Engineer: The surface this nanobody covers is a mostly helical face of a DUF2783 domain-containing protein from Rhodospirillales, where hydrophobic side chains lie among charged and polar ones.

Target sequence: MNDNREILDLANRFESIATDGFEGRPYRTALAGLARHVRSHAGLAPQVAHVLGVMIRLIGESDPEGRFAAKIAILHEAVELLTEG

Starting nanobody: ELQLVESGGGLVQAGGSLTVSCAASGRTFYLLTLGWSRQAPGKERELVAGISTGGSTKYADSVKGRFTISRDNAKNTLYLQMNSLKPEDTAMYYCAAGFGSINFSDIDSRYSYWGQGTQVTVSG

Numbering is sequential along each chain, with no antibody scheme. What touches what?

Analyst: The structures and the changes in binding are all predictions, with no measurement behind them. The binder's CDR1 loop rests on target L8, V54 and L58. Its CDR3 covers target E15, M55, L58 and I59 and reaches N12, E23, S62 and F68. This design is our first baseline.

Engineer: The first variant combines T28V, S52N and S109E. Binder T28 in CDR1 rests on target L58, S52 in CDR2 has no stable partner, and S109 in CDR3 lies against target F68. How does binding change?

Analyst: The swaps erode predicted binding, so the baseline stands. No reliable pose emerges to show which is responsible.

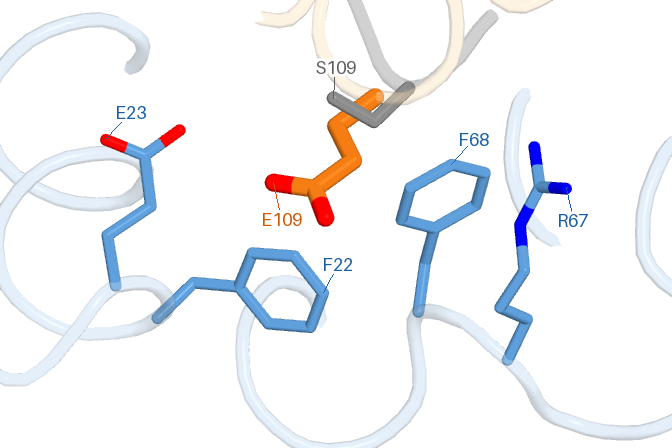
S109E near target F22, E23, R67 and F68, with the old side chain gray, the new one orange and target residues blue. In every panel, a dashed line is a polar contact in that particular model; a bond that most other predictions lack is treated as absent in the text.

Engineer: S56R changes a CDR2 serine with no lasting target contact. True or false: recognition would suffer?

Analyst: True, predicted recognition is badly impaired. The variant has no dependable pose, and the contacts don't explain the loss.

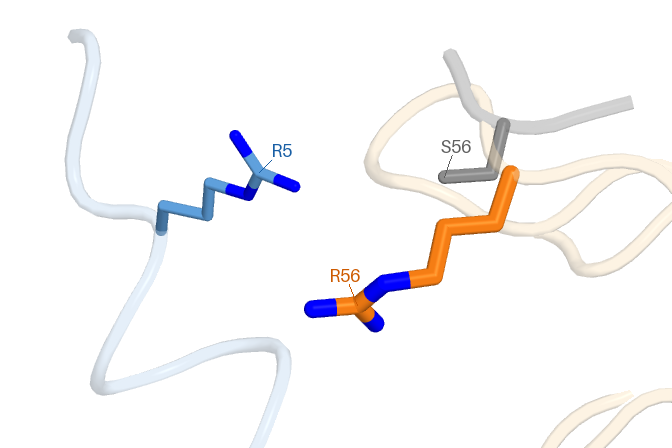
S56R beside target R5.

Engineer: Take Y30R, F99W and R110W together. Binder Y30 in CDR1 touches target L8. In CDR3, F99 sits against target E15, M55, L58 and I59, and R110 forms a salt bridge with target E23. Is this a gain-of-binding variant?

Analyst: No, it is predicted to lose binding heavily, and its placement is uncertain. Disturbing two packing contacts and a charge pair may be too much, but the blame can't be divided.

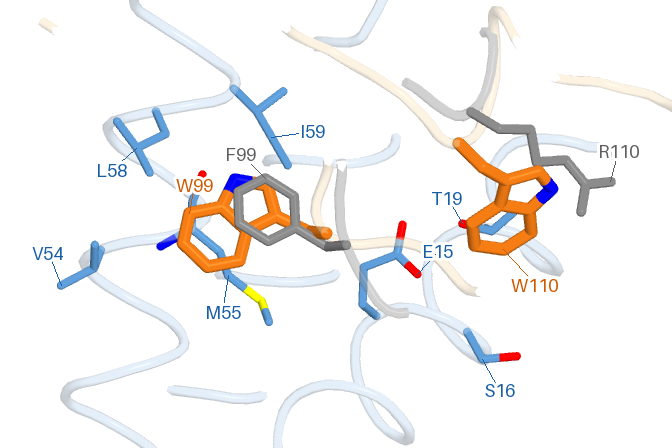
F99W and R110W laid onto the earlier design's pose, near target E15, T19, M55, L58 and I59.

Engineer: S112 in CDR3 only grazes target I59 and S62. What's the likely effect of S112F?

Analyst: Likely a gain in binding, and this becomes the baseline. The new ring packs against target I59 and F68, probably burying hydrophobic surface that serine is too small and polar to cover.

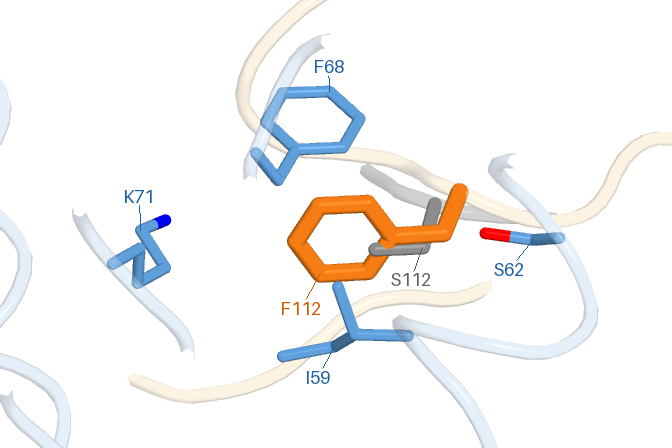
S112F with target I59, S62, F68 and K71.

Engineer: G54 in CDR2 makes no consistent contact. What's the verdict on G54D?

Analyst: Favorable: stronger predicted binding, so it is carried forward. The aspartate brushes target R5, and binder D106 no longer sits near the like charge of target E23. Better electrostatics could be the reason, though so faint a contact is thin evidence.

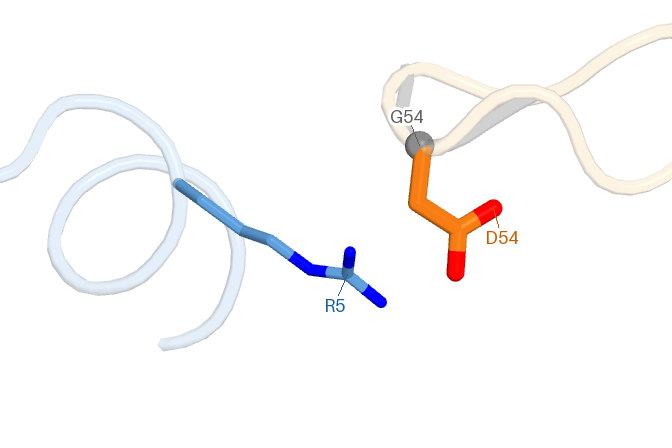
G54D beside target R5.

Engineer: Now L31I, D108W and Y113R. L31 in CDR1 rests on target V54. In CDR3, D108 skims target R67 and F68, while Y113 lies on target L58 and S62 and hydrogen-bonds to the L58 backbone. Do we lose affinity?

Analyst: No, predicted affinity rises, and all three join the baseline. I31 reaches target L8 as well as V54, W108 makes a backbone hydrogen bond to target R67, and R113 merely grazes target S62. Binder R110 also gains packing on target T19, and F112 on target L58, although S109 loosens from target F68 and D106 is near target E23 again. The added contacts seem to outweigh the losses, but no single swap can take the credit.

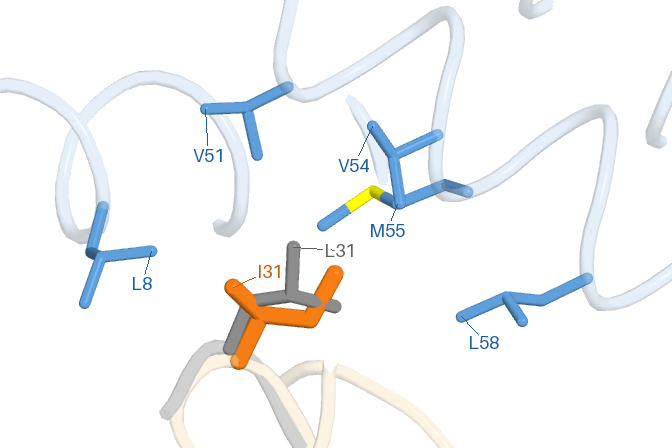
L31I among target L8, V51, V54, M55 and L58.

Engineer: G100 in CDR3 makes a backbone hydrogen bond to target N12. Briefly, what does G100R do to binding?

Analyst: It sharply erodes predicted binding, so glycine stays. Arginine forms a salt bridge with target E15 and hydrogen bonds to S16 and T19, but the N12 bond is gone. A side chain here may prevent the backbone's close approach, at a cost that new polar contacts don't repay.

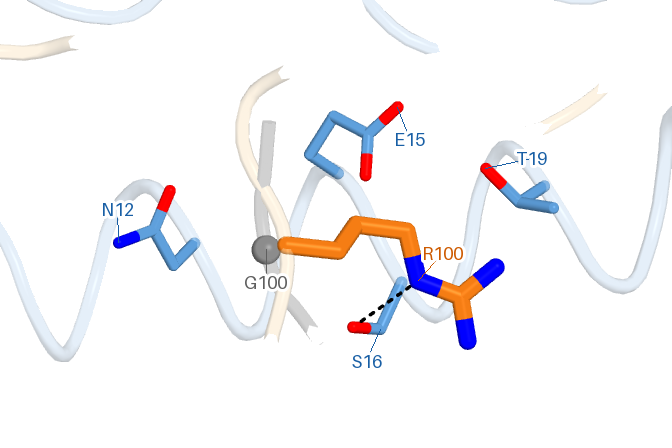
G100R with target N12, E15, S16 and T19.

Engineer: F99L replaces the ring lying on target E15, M55, L58 and I59. Is it true that recognition would be impaired?

Analyst: True, modelled recognition weakens. Leucine keeps the other partners but misses target L58, which binder L2 and I31 now touch, and G100 loses its bond to target N12. Leucine is suitably hydrophobic but probably fills the space less well.

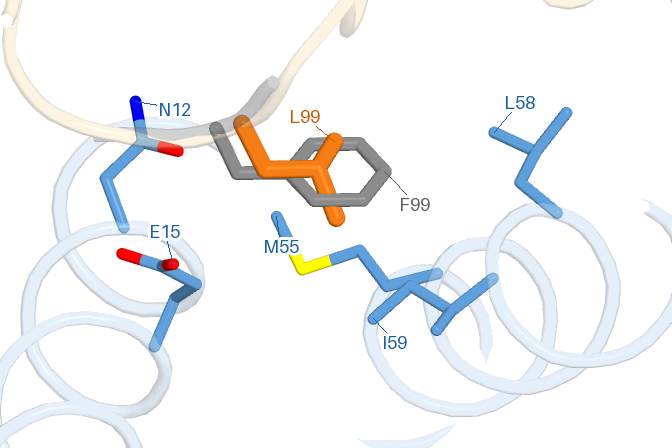
F99L with target N12, E15, M55, L58 and I59.

Engineer: Should F99W alone, on that same patch, count as a gain-of-binding variant?

Analyst: No, it shows a large predicted loss. Tryptophan touches the same target residues as phenylalanine, so the contacts don't explain it. The larger ring may simply fit less comfortably.

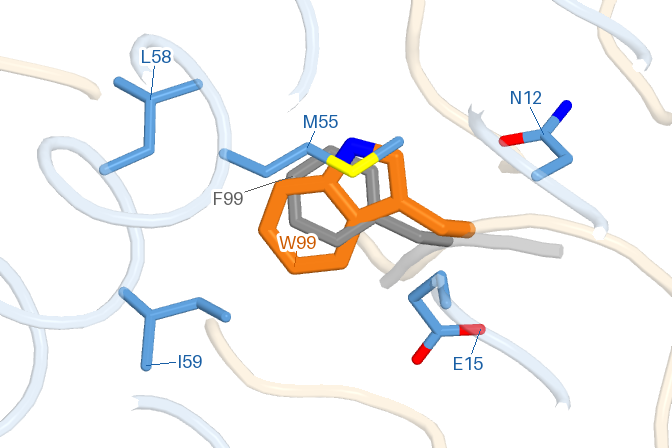
F99W with target N12, E15, M55, L58 and I59.

Engineer: In the baseline, binder F112 covers target L58, I59, S62 and F68. What should we expect from F112G?

Analyst: Likely a large loss in binding. Glycine retains only a faint touch on target S62. The hydrogen bonds to target N12 and R67 and the salt bridge to E23 also disappear, suggesting that the ring helps position much of CDR3.

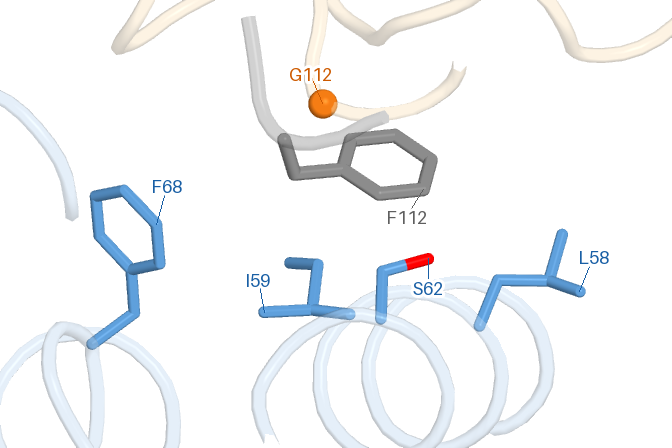
F112G with target L58, I59, S62 and F68.

Engineer: What's the verdict on I31L, F99Y and F112S together? They change the residues lying on target L8 and V54, on the patch around M55, and on the patch around F68.

Analyst: Unfavorable: much weaker predicted binding, with no trustworthy pose. Undoing the helpful S112F plausibly contributes, but this variant doesn't separate the three.

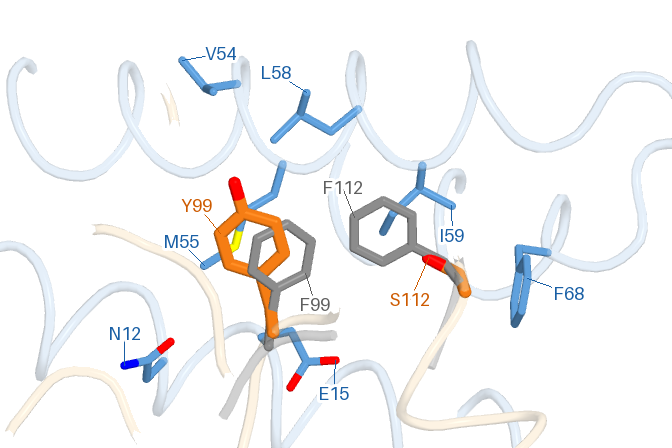
F99Y and F112S laid onto the earlier design's pose, near target E15, M55, L58, I59 and F68.

Engineer: F112K puts lysine where the ring meets target L58, I59, S62 and F68. Do we lose affinity?

Analyst: Yes, computed affinity falls steeply. Lysine packs only against target I59, which binder F99 no longer covers, and W108 loses its bond to target R67. Binder R113 gains a salt bridge to target E61 and a hydrogen bond to the L58 backbone, without rescuing the variant. A flexible, charged chain is probably a poor cover for this hydrophobic patch.

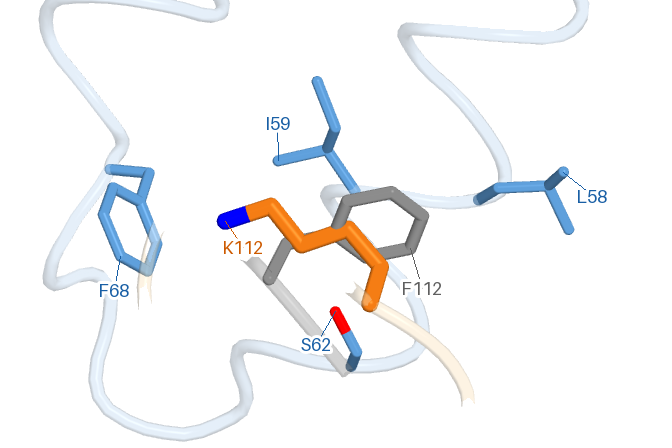
F112K with target L58, I59, S62 and F68.

Engineer: Consider F99L, D106T and S109R, all in CDR3. F99 sits on the patch around target M55, D106 is near the like charge of target E23, and S109 skims target F22, E23, R67, F68 and K71. How does binding respond?

Analyst: Predicted binding erodes, and the baseline is unchanged. T106 removes the like-charge pairing and R109 packs against target F22. However, L99 again misses target L58, and the bond to target N12 again goes. That resembles F99L alone, so the other swaps apparently fail to make up for it.

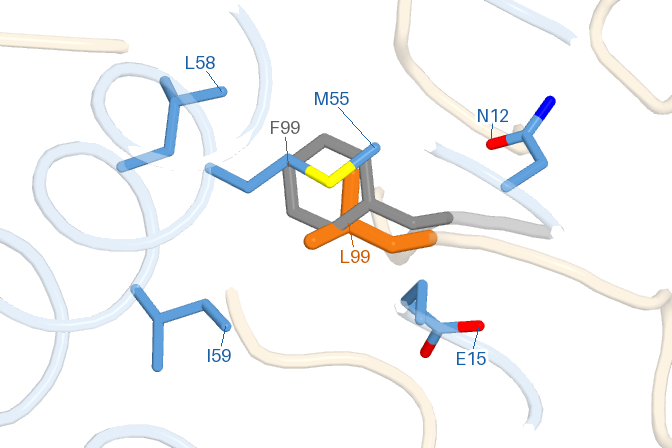
F99L in the combined variant, with target N12, E15, M55, L58 and I59.

Engineer: Next are F99V, R110N and F112Y. The two rings share target L58 and I59, while R110 rests on target T19 and pairs with E23. True or false: recognition would be impaired?

Analyst: True, and severely so in the prediction. V99 reaches only target E15 and M55, and N110 has no stable partner. Y112 keeps target I59 and F68 and adds hydrogen bonds to S62 and K71. Lost packing and the missing salt bridge are plausible causes, and tyrosine at 112 can't be judged separately.

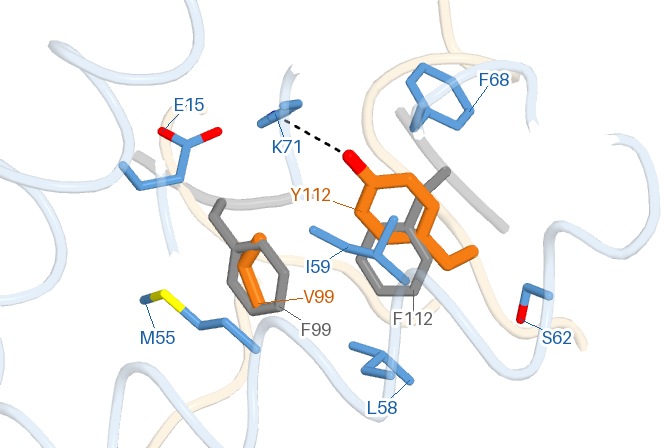
F112Y and F99V with target E15, M55, L58, I59, S62, F68 and K71.

Engineer: Back in CDR1, I31 lies against target L8 and V54. Is I31R a gain-of-binding swap?

Analyst: No, it loses much of its predicted binding. Arginine keeps both partners and adds a salt bridge to target D3, but binder Y30 comes off target L8 and R110 loses its bridge to target E23. Accommodating the long, charged chain may shift the binder enough to disturb distant contacts.

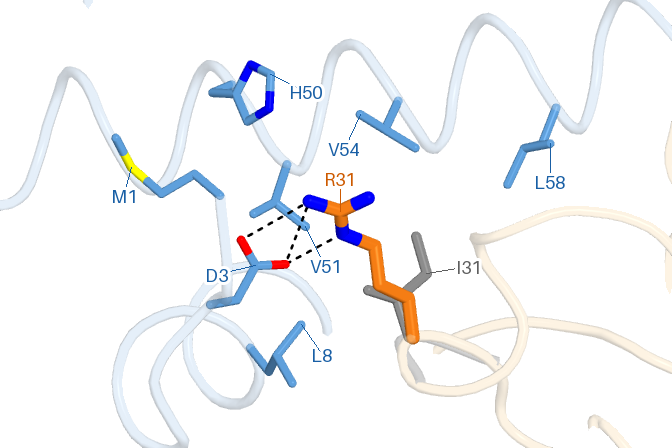
I31R with target D3, L8, V51, V54 and L58.

Engineer: Y111 in CDR3 only brushes target F68. What's the likely effect of Y111F?

Analyst: Likely no real change, and the baseline keeps tyrosine. Phenylalanine makes only glancing contact with target R67 and F68, so the hydroxyl appears to contribute little.

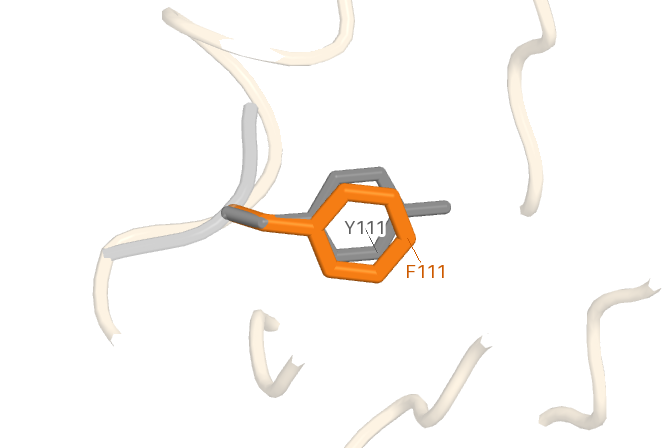
Y111F, with no target residue close enough to be drawn.

Engineer: And the verdict on F99D, replacing the ring on target E15, M55, L58 and I59?

Analyst: Unfavorable: far weaker modelled binding, without a reliable pose. Aspartate would presumably put a negative charge against hydrophobic side chains and beside the target's negative E15.

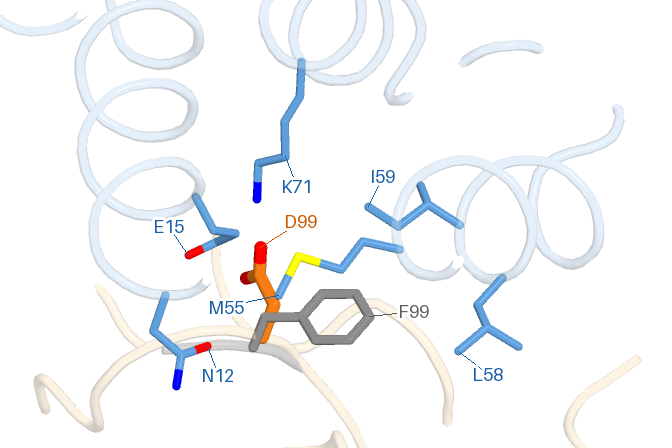
F99D laid onto the earlier design's pose, near target N12, E15, M55, L58 and I59.

Engineer: If we make G100Y, at the glycine whose backbone bonds to target N12, do we lose affinity?

Analyst: Yes, expected affinity drops sharply. Tyrosine lies against target N12 and S16, but the hydrogen bond is lost. Arginine and tyrosine both do this despite their different chemistry, which points to limited room or a backbone shape that suits glycine.

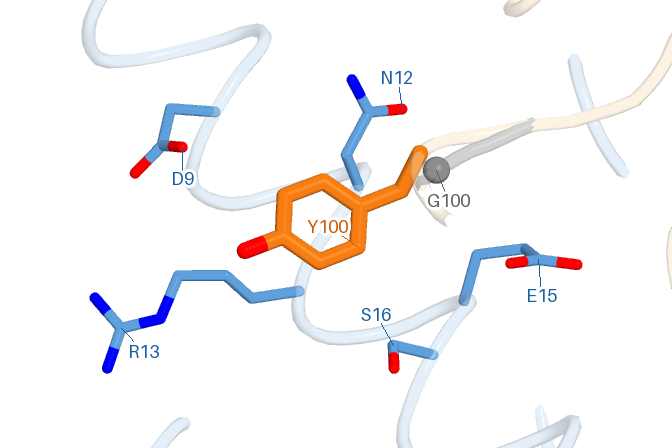
G100Y with target D9, N12, R13, E15 and S16.

Engineer: F99Y alone adds a hydroxyl to the ring on target E15, M55, L58 and I59. How does that change binding?

Analyst: It greatly erodes predicted binding. Tyrosine keeps target E15, M55 and I59 but loses L58. The hydroxyl may be costly to bury, or may push the ring out of place.

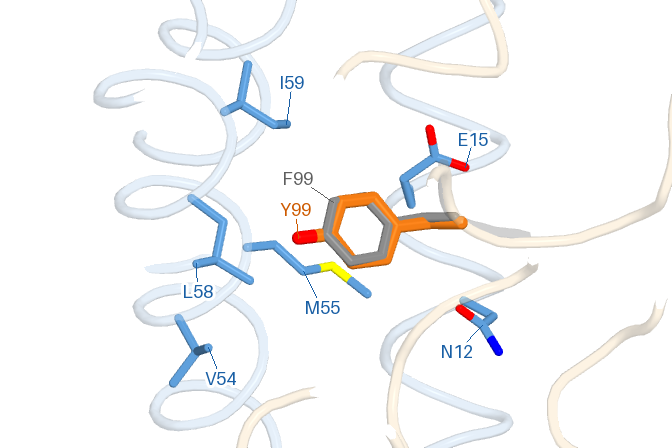
F99Y with target N12, E15, V54, M55, L58 and I59.

Engineer: Which design comes out best overall?

Analyst: The one carrying L31I, G54D, D108W, S112F and Y113R. It is predicted to bind far better than the start, and its interface is modelled with confidence.

Its sequence: ELQLVESGGGLVQAGGSLTVSCAASGRTFYILTLGWSRQAPGKERELVAGISTDGSTKYADSVKGRFTISRDNAKNTLYLQMNSLKPEDTAMYYCAAGFGSINFSDIWSRYFRWGQGTQVTVSG

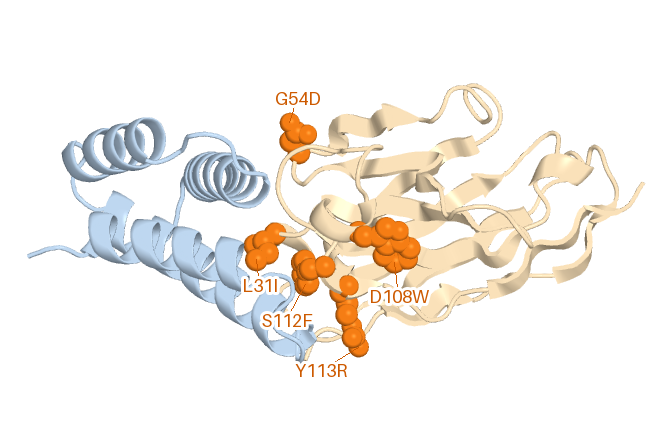
The whole final complex, with the target pale blue, the binder pale orange and side chains that differ from the start as orange spheres.

Engineer: So what does this target want from a binder?

Analyst: The predictions favor two phenylalanines in CDR3: F99 against target E15, M55, L58 and I59, and F112 against target L58, I59, S62 and F68. They also favor glycine at binder 100, with its backbone bonded to target N12, and a compact hydrophobic residue such as isoleucine at 31, over target L8 and V54.

Around that core, the favored design has T28 on target L58, Y30 on target L8 and R110 paired with target E23, though none is tested alone. Aspartate at binder 54, near target R5, helps by itself, while I31, W108 and R113 are supported as a group.

The predictions argue against smaller, larger or more polar replacements for F99, against glycine, serine or lysine at 112, against bulk at 100, and against arginine at 31 or 56. An extra salt bridge is not expected to help if it costs the hydrophobic packing or backbone hydrogen bonds already in place.